Tuning a nanobody against a Nitrospina DNA repair protein

A loop proline, flanked in space by phenylalanines on nearby helices, marked the binding site on the methylated-DNA--protein-cysteine methyltransferase of Nitrospina. All structures and outcomes described here were computed, and none was measured.

Target sequence: MASVGYLVRKGHSTMQPIRKHQRIETDSLFYASMDSPIGILGIASTHKGVCNIRTAQKSERQFVGYLEDVYIARPVADSRRLKPVLDQLEGYFKGEVTEFDCDLDISCGTPFQRKVWRQLMTIPFGETRSYGWLAEKLDNPNASRAVGNANGKNPVPVIIPCHRVIHADGGMGGYTGGLHIKEFLLDLETHTHAAV

Starting nanobody: QVQLVETGGGLVQPGGSLRLSCTASGFTFSSSFMTWYRQAPGKQRELVAVINSSGSLKNYTDSVRGRFTISRDNTKNMVYLQMNSLKPEDTAVYYCNVWPSDSWGQGTQVTVSS

Computed backbone of the complex, before any changes:
Amino acid sequence: MASVGYLVRKGHSTMQPIRKHQRIETDSLFYASMDSPIGILGIASTHKGVCNIRTAQKSERQFVGYLEDVYIARPVADSRRLKPVLDQLEGYFKGEVTEFDCDLDISCGTPFQRKVWRQLMTIPFGETRSYGWLAEKLDNPNASRAVGNANGKNPVPVIIPCHRVIHADGGMGGYTGGLHIKEFLLDLETHTHAAV
Amino acid sequence: QVQLVETGGGLVQPGGSLRLSCTASGFTFSSSFMTWYRQAPGKQRELVAVINSSGSLKNYTDSVRGRFTISRDNTKNMVYLQMNSLKPEDTAVYYCNVWPSDSWGQGTQVTVSS
């Protein structure tokens, strides 16, 4: 998990950010962006693999600003390095790719967070699971709140399918970036075989 | 080669409506996602709306959600953008495109001004 908070002072709608938490240390940080049906996606990787995706960015500049706030390493544009994952993301949104084949660098997460994120990757395309199911898979059936928190701090959404976890009653829960994105991703996965 | 012709722009007062149309050729329209983008003076082009090949899946940028509706007619190779409750900040040149895209048409100017 990586998070950079802004302390918003009264009257500072155009304010300078005040960094609250320690930034993530990596050896390197490469990035690219792409247009998608859910807006501009920002994708970042280290030498070890994809470490961050941001959905619904207004611009590549916005994504780079976020990376500079969160990571110590200076982000370097490298679409060639990221092309294999960019191609898979394009295929996913077209309904052609249902599993991602790429290395991930989730070393930013706590051991618990990484365990949650790895378990998420076992949920098949087009299926959903409850927060309770996820807690049970982690041998902690009473930890649905902690699991939900870790799910929401997923650094690599879309590829790590946090959108596939919903409430047992069918309620959507939350989604970083907005519930409309979660709804879109679930609808995409449901309608893939119906697309002509 | 992809060809895109946008029409339907014009001058409207705030709160008014416009319907944009797009004629598309040079690709398999019925199997493609179609998009509307807009670009205001001095700003980057931004996604406004997207629709999948069957029309069953749509998405919108936050600033137009609930006000704009994208639709398509695969028998006519047409994409539409119904724009209601228009605001001055909707003033821009509007472009349609296939997703993913490499080239752009001329677009159609929408101006919302009292």
């Amino acid at each position: 998990m990586a998070s950079v908070g802004y302390l918003v002072r009264k009257g500072h709608s155009t304010m300078q950010p005040i960094r609250k938490h320690q930034r993530i240390e990596t050896d390197s940080l490469f990035y690219a962006s792409m247009d998608s049906p859910i807006g501009i996606l920002g994708i970042a990787s280290t030498h070890k693999g994809v470490c961050n995706i941001r959905t619904a960015q207004k611009s590549e500049r916005q994504f780079v600003g976020y990376l500079e706030d969160v990571y110590i390493a200076r982000p370097v544009a490298d679409s060639r390095r990221l092309k294999p994952v960019l191609d898979q993301l394009e295929g996913y949104f077209k309904g052609e790719v249902t599993e991602f084949d790429c290395d991930l660098d989730i070393s930013c997460g706590t051991p618990f967070q990484r365990k949650v994120w790895r378990q998420l990757m076992t949920i098949p395309f087009g299926e959903t699971r409850s927060y309770g199911w996820l807690a049970e898979k982690l041998d902690n059936p009473n930890a649905s709140r902690a699991v939900g928190n870790a799910n929401g701090k997923n650094p690599v959404p879309v590829i790590i399918p946090c959108h596939r976890v919903i409430h047992a009653d069918g309620g959507m829960g939350g989604y970083t970036g907005g519930l409309h994105i979660k709804e879109f991703l679930l609808d995409l996965e449901t309608h893939t075989h119906a697309a002509v | 080669q992809v060809q895109l012709v946008e029409t339907g722009g014009g001058l409207v007062q705030p709160g008014g409506s416009l319907r944009l149309s797009c004629t598309a050729s040079g690709f398999t329209f019925s199997s493609s996602f179609m998009t509307w983008y807009r670009q205001a003076p001095g700003k980057q082009r931004e996604l406004v709306a997207v629709i999948n090949s069957s029309g069953s899946l749509k998405n919108y940028t936050d600033s137009v959600r609930g006000r704009f509706t994208i639709s398509r007619d695969n028998t006519k190779n047409m994409v539409y953008l119904q724009m209601n409750s228009l605001k001055p900040e909707d003033t821009a040149v509007y472009y349609c495109n296939v997703w993913p895209s490499d080239s752009w048409g001329q677009g159609t100017q929408v101006t919302v001004s009292s």

Numbering runs sequentially along each chain rather than following an antibody scheme. In the starting model, binder Phe33, Val50, Asn59 and Trp99 surrounded that proline, target Pro37. Binder Leu57 and Arg65 reached the helical stretch around target Phe184, while binder Pro100 rested against target Glu90 and Lys94. Each step altered the incumbent, the best design so far, and was judged against it.

1. N59L/P100Q was strongly disfavored by the calculation. In CDR2, Asn59 had hydrogen-bonded to the backbone of target Pro37 and leaned on Phe184; in CDR3, Pro100 had touched target Glu90 and Lys94. The variant could not be placed reliably. A leucine side chain cannot hydrogen-bond and glutamine lacks proline's rigidity, so either substitution could have been responsible.

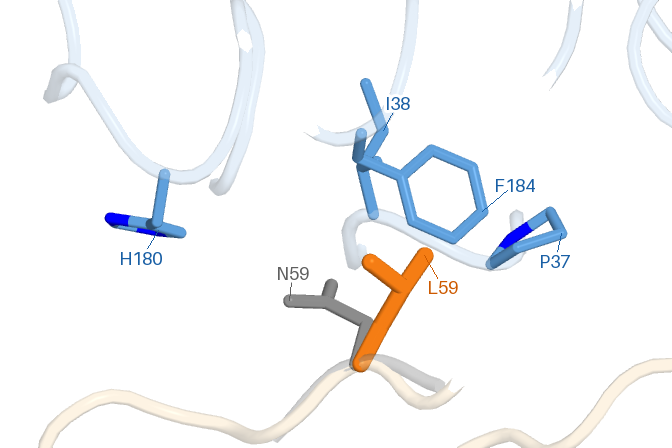
N59L overlaid on the earlier pose near target Pro37, Ile38, His180 and Phe184, with the old side chain gray, the new one orange and target residues blue. Throughout, dashed lines are the polar contacts of just the one model drawn; the description keeps to bonds found in a majority of the models.

2. L57Y/P100W was predicted to weaken binding greatly. Leu57 in CDR2 had nestled against target Phe184, Asp187 and Leu188. With large aromatic rings replacing both it and binder Pro100, no dependable complex emerged, perhaps because of crowding at either position.

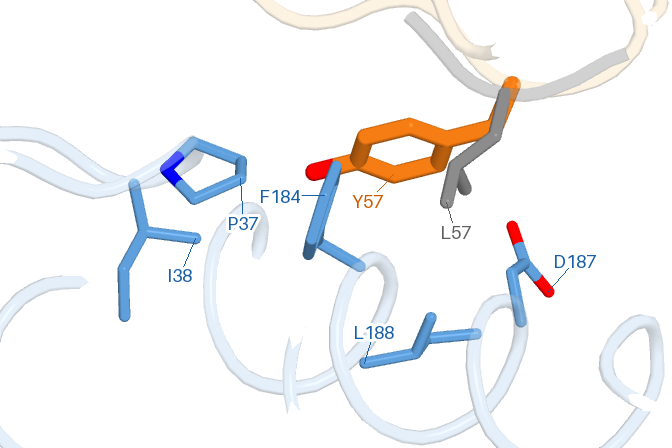
L57Y overlaid on the earlier pose near target Phe184, Asp187 and Leu188.

3. P100E alone was heavily disfavored. The proline's contact with target Glu90 and Lys94 gave way to an uncertain placement of the whole binder. Glutamate may have repelled target Glu90, although loss of the proline's restraint on CDR3 would also fit the preceding steps.

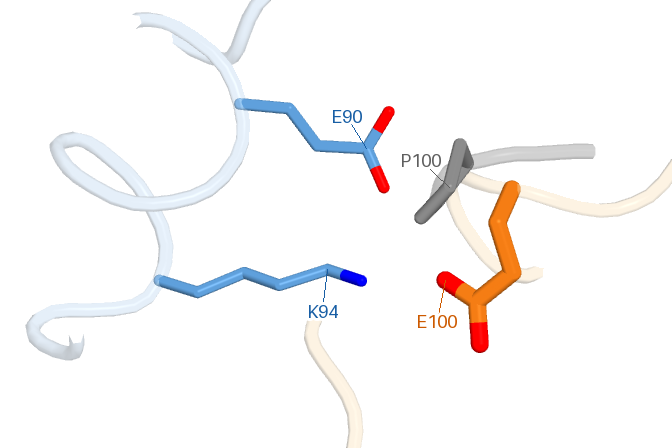
P100E overlaid on the earlier pose beside target Glu90 and Lys94.

4. F33Y/S53P was favored by the calculation and became the incumbent. In CDR1, Phe33 had touched only target Pro37. Tyrosine kept that contact, reached target Phe184 and hydrogen-bonded to the backbone of target Phe93, presumably through its added hydroxyl. Position 53 in CDR2 had no lasting contact as serine or proline. Tyrosine therefore offered the more visible explanation, but the substitutions were not separated.

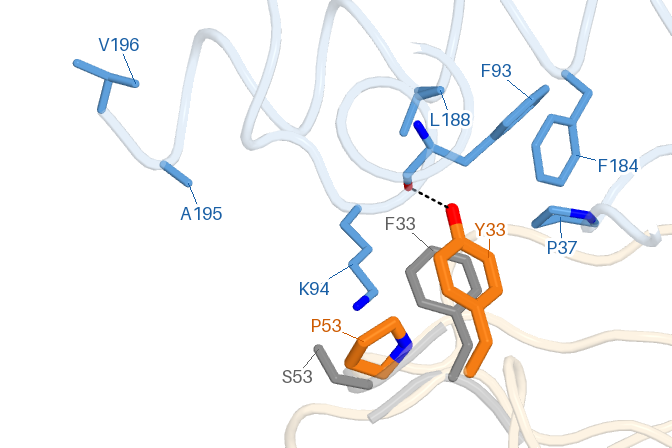
F33Y/S53P with nearby target residues, including Pro37, Phe93 and Phe184.

5. S32D/Y33F/L57I sharply weakened predicted binding. Back as phenylalanine, binder residue 33 lost the bond to target Phe93 and the contact with Phe184. Binder Ile57 kept target Phe184 and Asp187 but traded Leu188 for His191, while CDR1 position 32 stayed off the interface. The missing hydroxyl was a plausible cause, though not the only one.

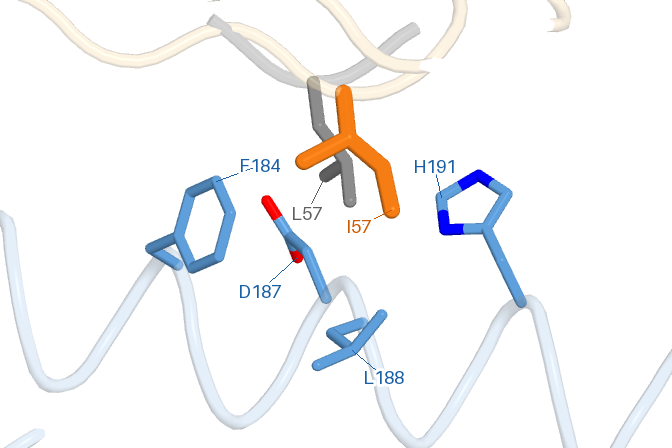
L57I beside target Phe184, Asp187, Leu188 and His191.

6. Y33K/L57I/N59L was strongly disfavored. The replaced binder residues had all lain against target Phe184, and Tyr33 and Asn59 had also bonded to the target backbone. No trustworthy pose remained, possibly because those bonds were removed while a charge was brought to a largely nonpolar patch.

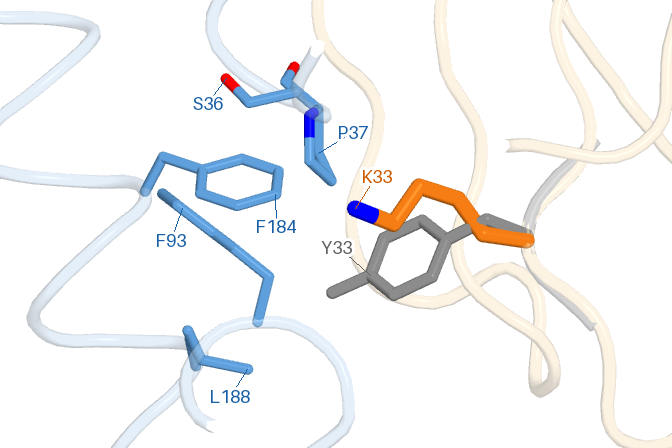
Y33K overlaid on the earlier pose near target Pro37, Phe93 and Phe184.

7. S32N was predicted to strengthen binding and was carried forward. Neither serine nor asparagine at this CDR1 position touched the target consistently, so the contacts did not explain the gain. An influence on the loop carrying binder Tyr33 was one possibility.

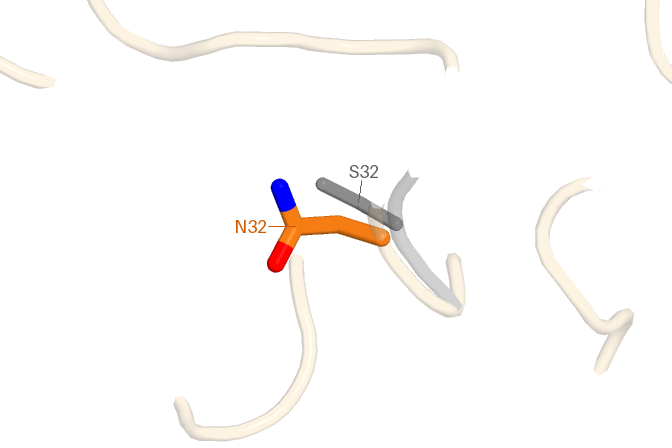
S32N, with no target residue near enough to be drawn.

8. With S56T/W99M/P100F, predicted binding weakened greatly. Trp99 in CDR3 had hydrogen-bonded to the backbone of target Asp35 and stretched from the Asp35–Pro37 loop to helical Glu90, Phe93 and Lys94. Methionine kept only the loop packing, which suggested that a broad ring was needed to span the site. In CDR2, Thr56 lost the bond that serine had made to target His191. Binder Phe100 retained the proline's partners and binder Tyr37 gained a bond to target Asp35, but these did not compensate.

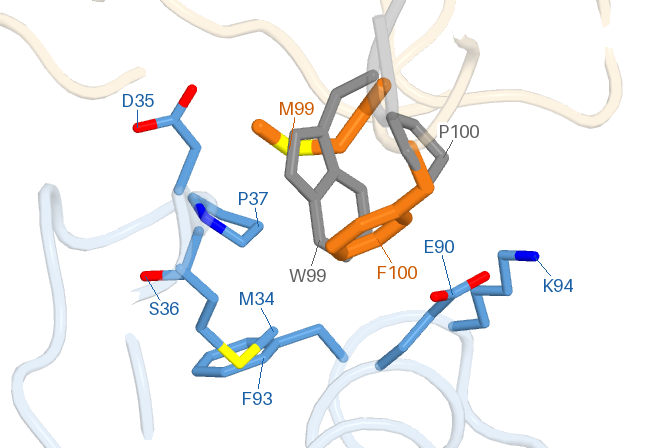
W99M/P100F near target Asp35, Pro37, Glu90, Phe93 and Lys94.

9. N59W was disfavored by a wide margin. Tryptophan lay against target Ile38 and Phe184, but the asparagine's bond to the Pro37 backbone was gone. This single substitution suggested that a small, well-aimed polar group was worth more here than extra nonpolar surface.

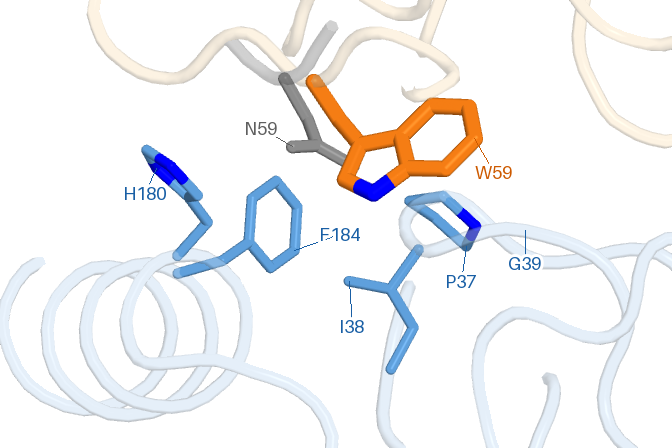
N59W near target Pro37, Ile38 and Phe184.

10. Y33A/L57G was predicted to weaken binding severely. Binder Ala33 only grazed target Pro37 and lost Phe93 and Phe184. Binder Gly57 exchanged the leucine's packing for a bond from its own backbone to target Asp187. Binder Val50 and Asn52 now met target Phe184, and binder Ser54 met target His191, apparently without replacing the lost bulk.

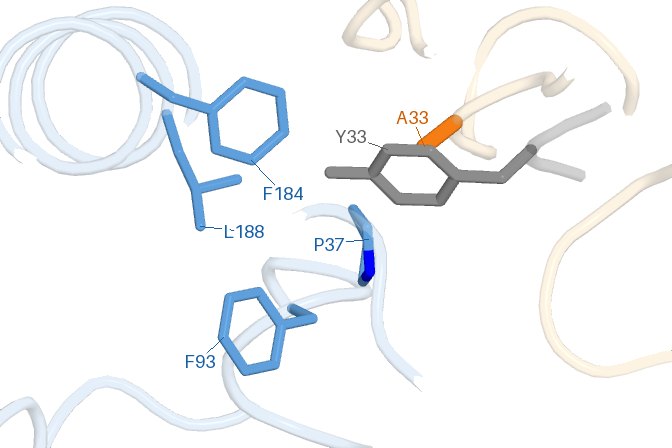
Y33A near target Pro37, Phe93, Phe184 and Leu188.

11. S56D left predicted binding essentially unchanged, and the incumbent stayed. Like serine, aspartate hydrogen-bonded to target His191, although it no longer packed against it. Either small polar side chain seemed adequate at this CDR2 position.

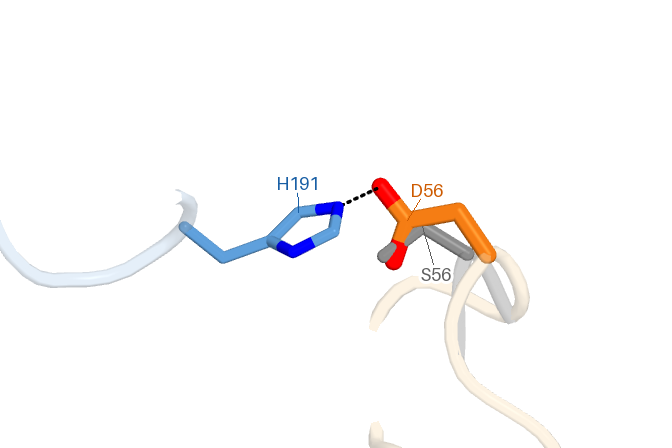
S56D beside target His191.

12. V50F/W99A was heavily disfavored by the calculation. Val50 in CDR2 had sat against target Pro37, which binder Trp99 also covered, and the variant found no reliable placement. Alanine probably left a gap, and phenylalanine may have crowded the proline.

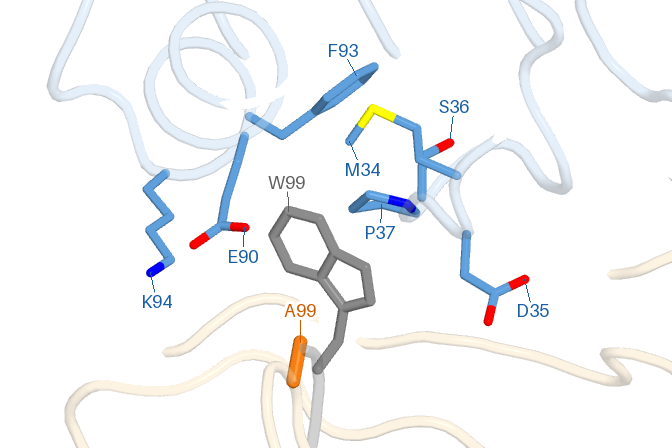
W99A overlaid on the earlier pose near target Asp35, Pro37 and Phe93.

13. W99N by itself greatly weakened predicted binding. The modelled complex was too uncertain for new contacts to be read. Asparagine can donate a hydrogen bond, as tryptophan did to target Asp35, but it presumably lacked the reach and flat surface to join loop and helix.

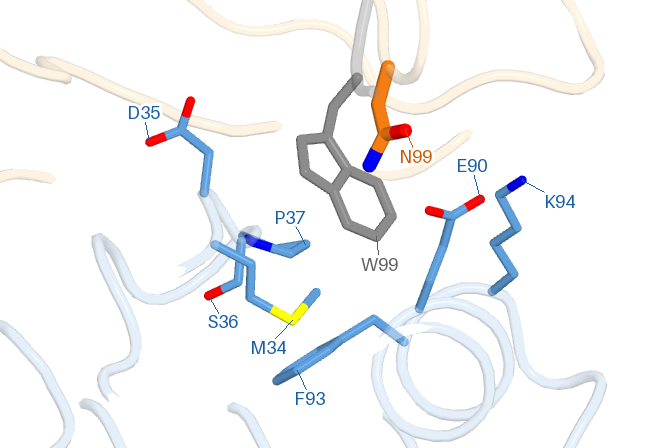
W99N overlaid on the earlier pose near target Asp35, Pro37, Glu90 and Phe93.

14. N52S/S54D/D102K was favored and became the incumbent. None of these binder positions had made lasting contact before. Asp54 in CDR2 now hydrogen-bonded to target His191, a natural partner for a carboxylate, while binder Ser56 only brushed that histidine. Ser52 in CDR2 and Lys102 in CDR3 remained off the interface. The new bond was a plausible source of the gain, though this step did not isolate it.

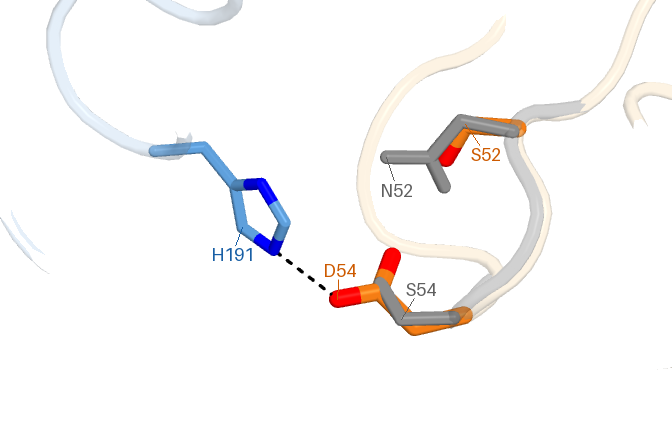
S54D/N52S near target His191.

15. D54Y was disfavored, though less severely than the earlier losses. Tyrosine gave up the bond to target His191 and found no steady partner. A new salt bridge from binder Lys102 to target Asp35 did not make up the difference, which supported a contribution from binder Asp54.

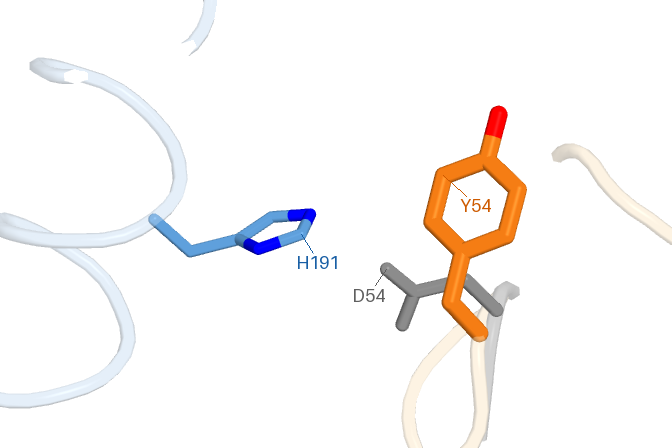
D54Y beside target His191.

16. S56N/W99F was predicted to weaken binding greatly. Binder residue 56 hardly reached target His191 in either form. Binder Phe99 kept target Pro37, Glu90, Phe93 and Lys94 but lost Asp35 and Ser36, including the backbone bond, for which it has no ring NH. Binder Tyr33 also lost its bond to target Phe93, hinting that the aromatic residues worked together.

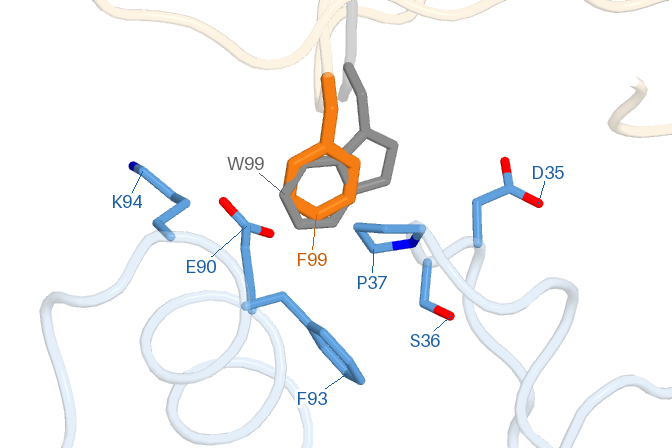
W99F near target Asp35, Ser36, Pro37, Glu90, Phe93 and Lys94.

The best design was the incumbent from step 14, carrying S32N/F33Y/N52S/S53P/S54D/D102K. The calculation strongly favored it over the start and modelled its interface with confidence.

Final sequence: QVQLVETGGGLVQPGGSLRLSCTASGFTFSSNYMTWYRQAPGKQRELVAVISPDGSLKNYTDSVRGRFTISRDNTKNMVYLQMNSLKPEDTAVYYCNVWPSKSWGQGTQVTVSS

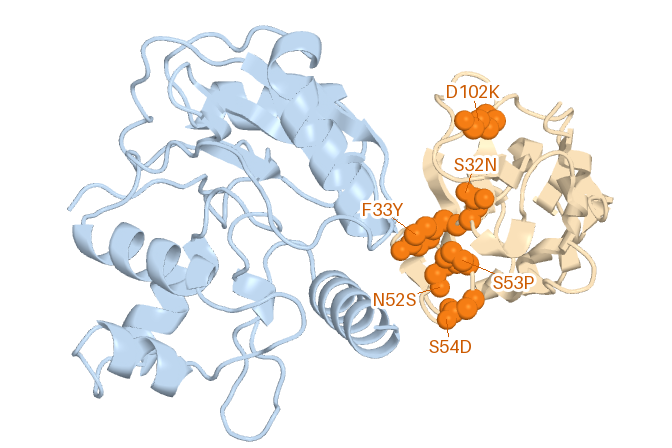
The final complex, with the target pale blue, the binder pale orange and side chains that differ from the start shown as orange spheres.

Against this target, the predictions favored side chains that combined packing with a hydrogen bond to the target backbone: binder Trp99 to Asp35, binder Tyr33 to Phe93 and binder Asn59 to Pro37. Around them, binder Leu57 supplied nonpolar bulk at target Phe184 and Leu188, binder Pro100 rested on target Glu90, and binder Asp54 offered an acceptor to target His191. Binder Val50 against target Pro37 and framework Arg65 bonded to target His180 completed the interface, though neither was tested alone.

The predictions argued against shrinking binder Trp99, trading Asn59 for a hydrophobic residue or placing an acid at position 100. Every variant that replaced Tyr33 or Leu57 was also disfavored, always alongside other substitutions. The favored designs preserved the central packing and added polar groups within reach of a partner on the target.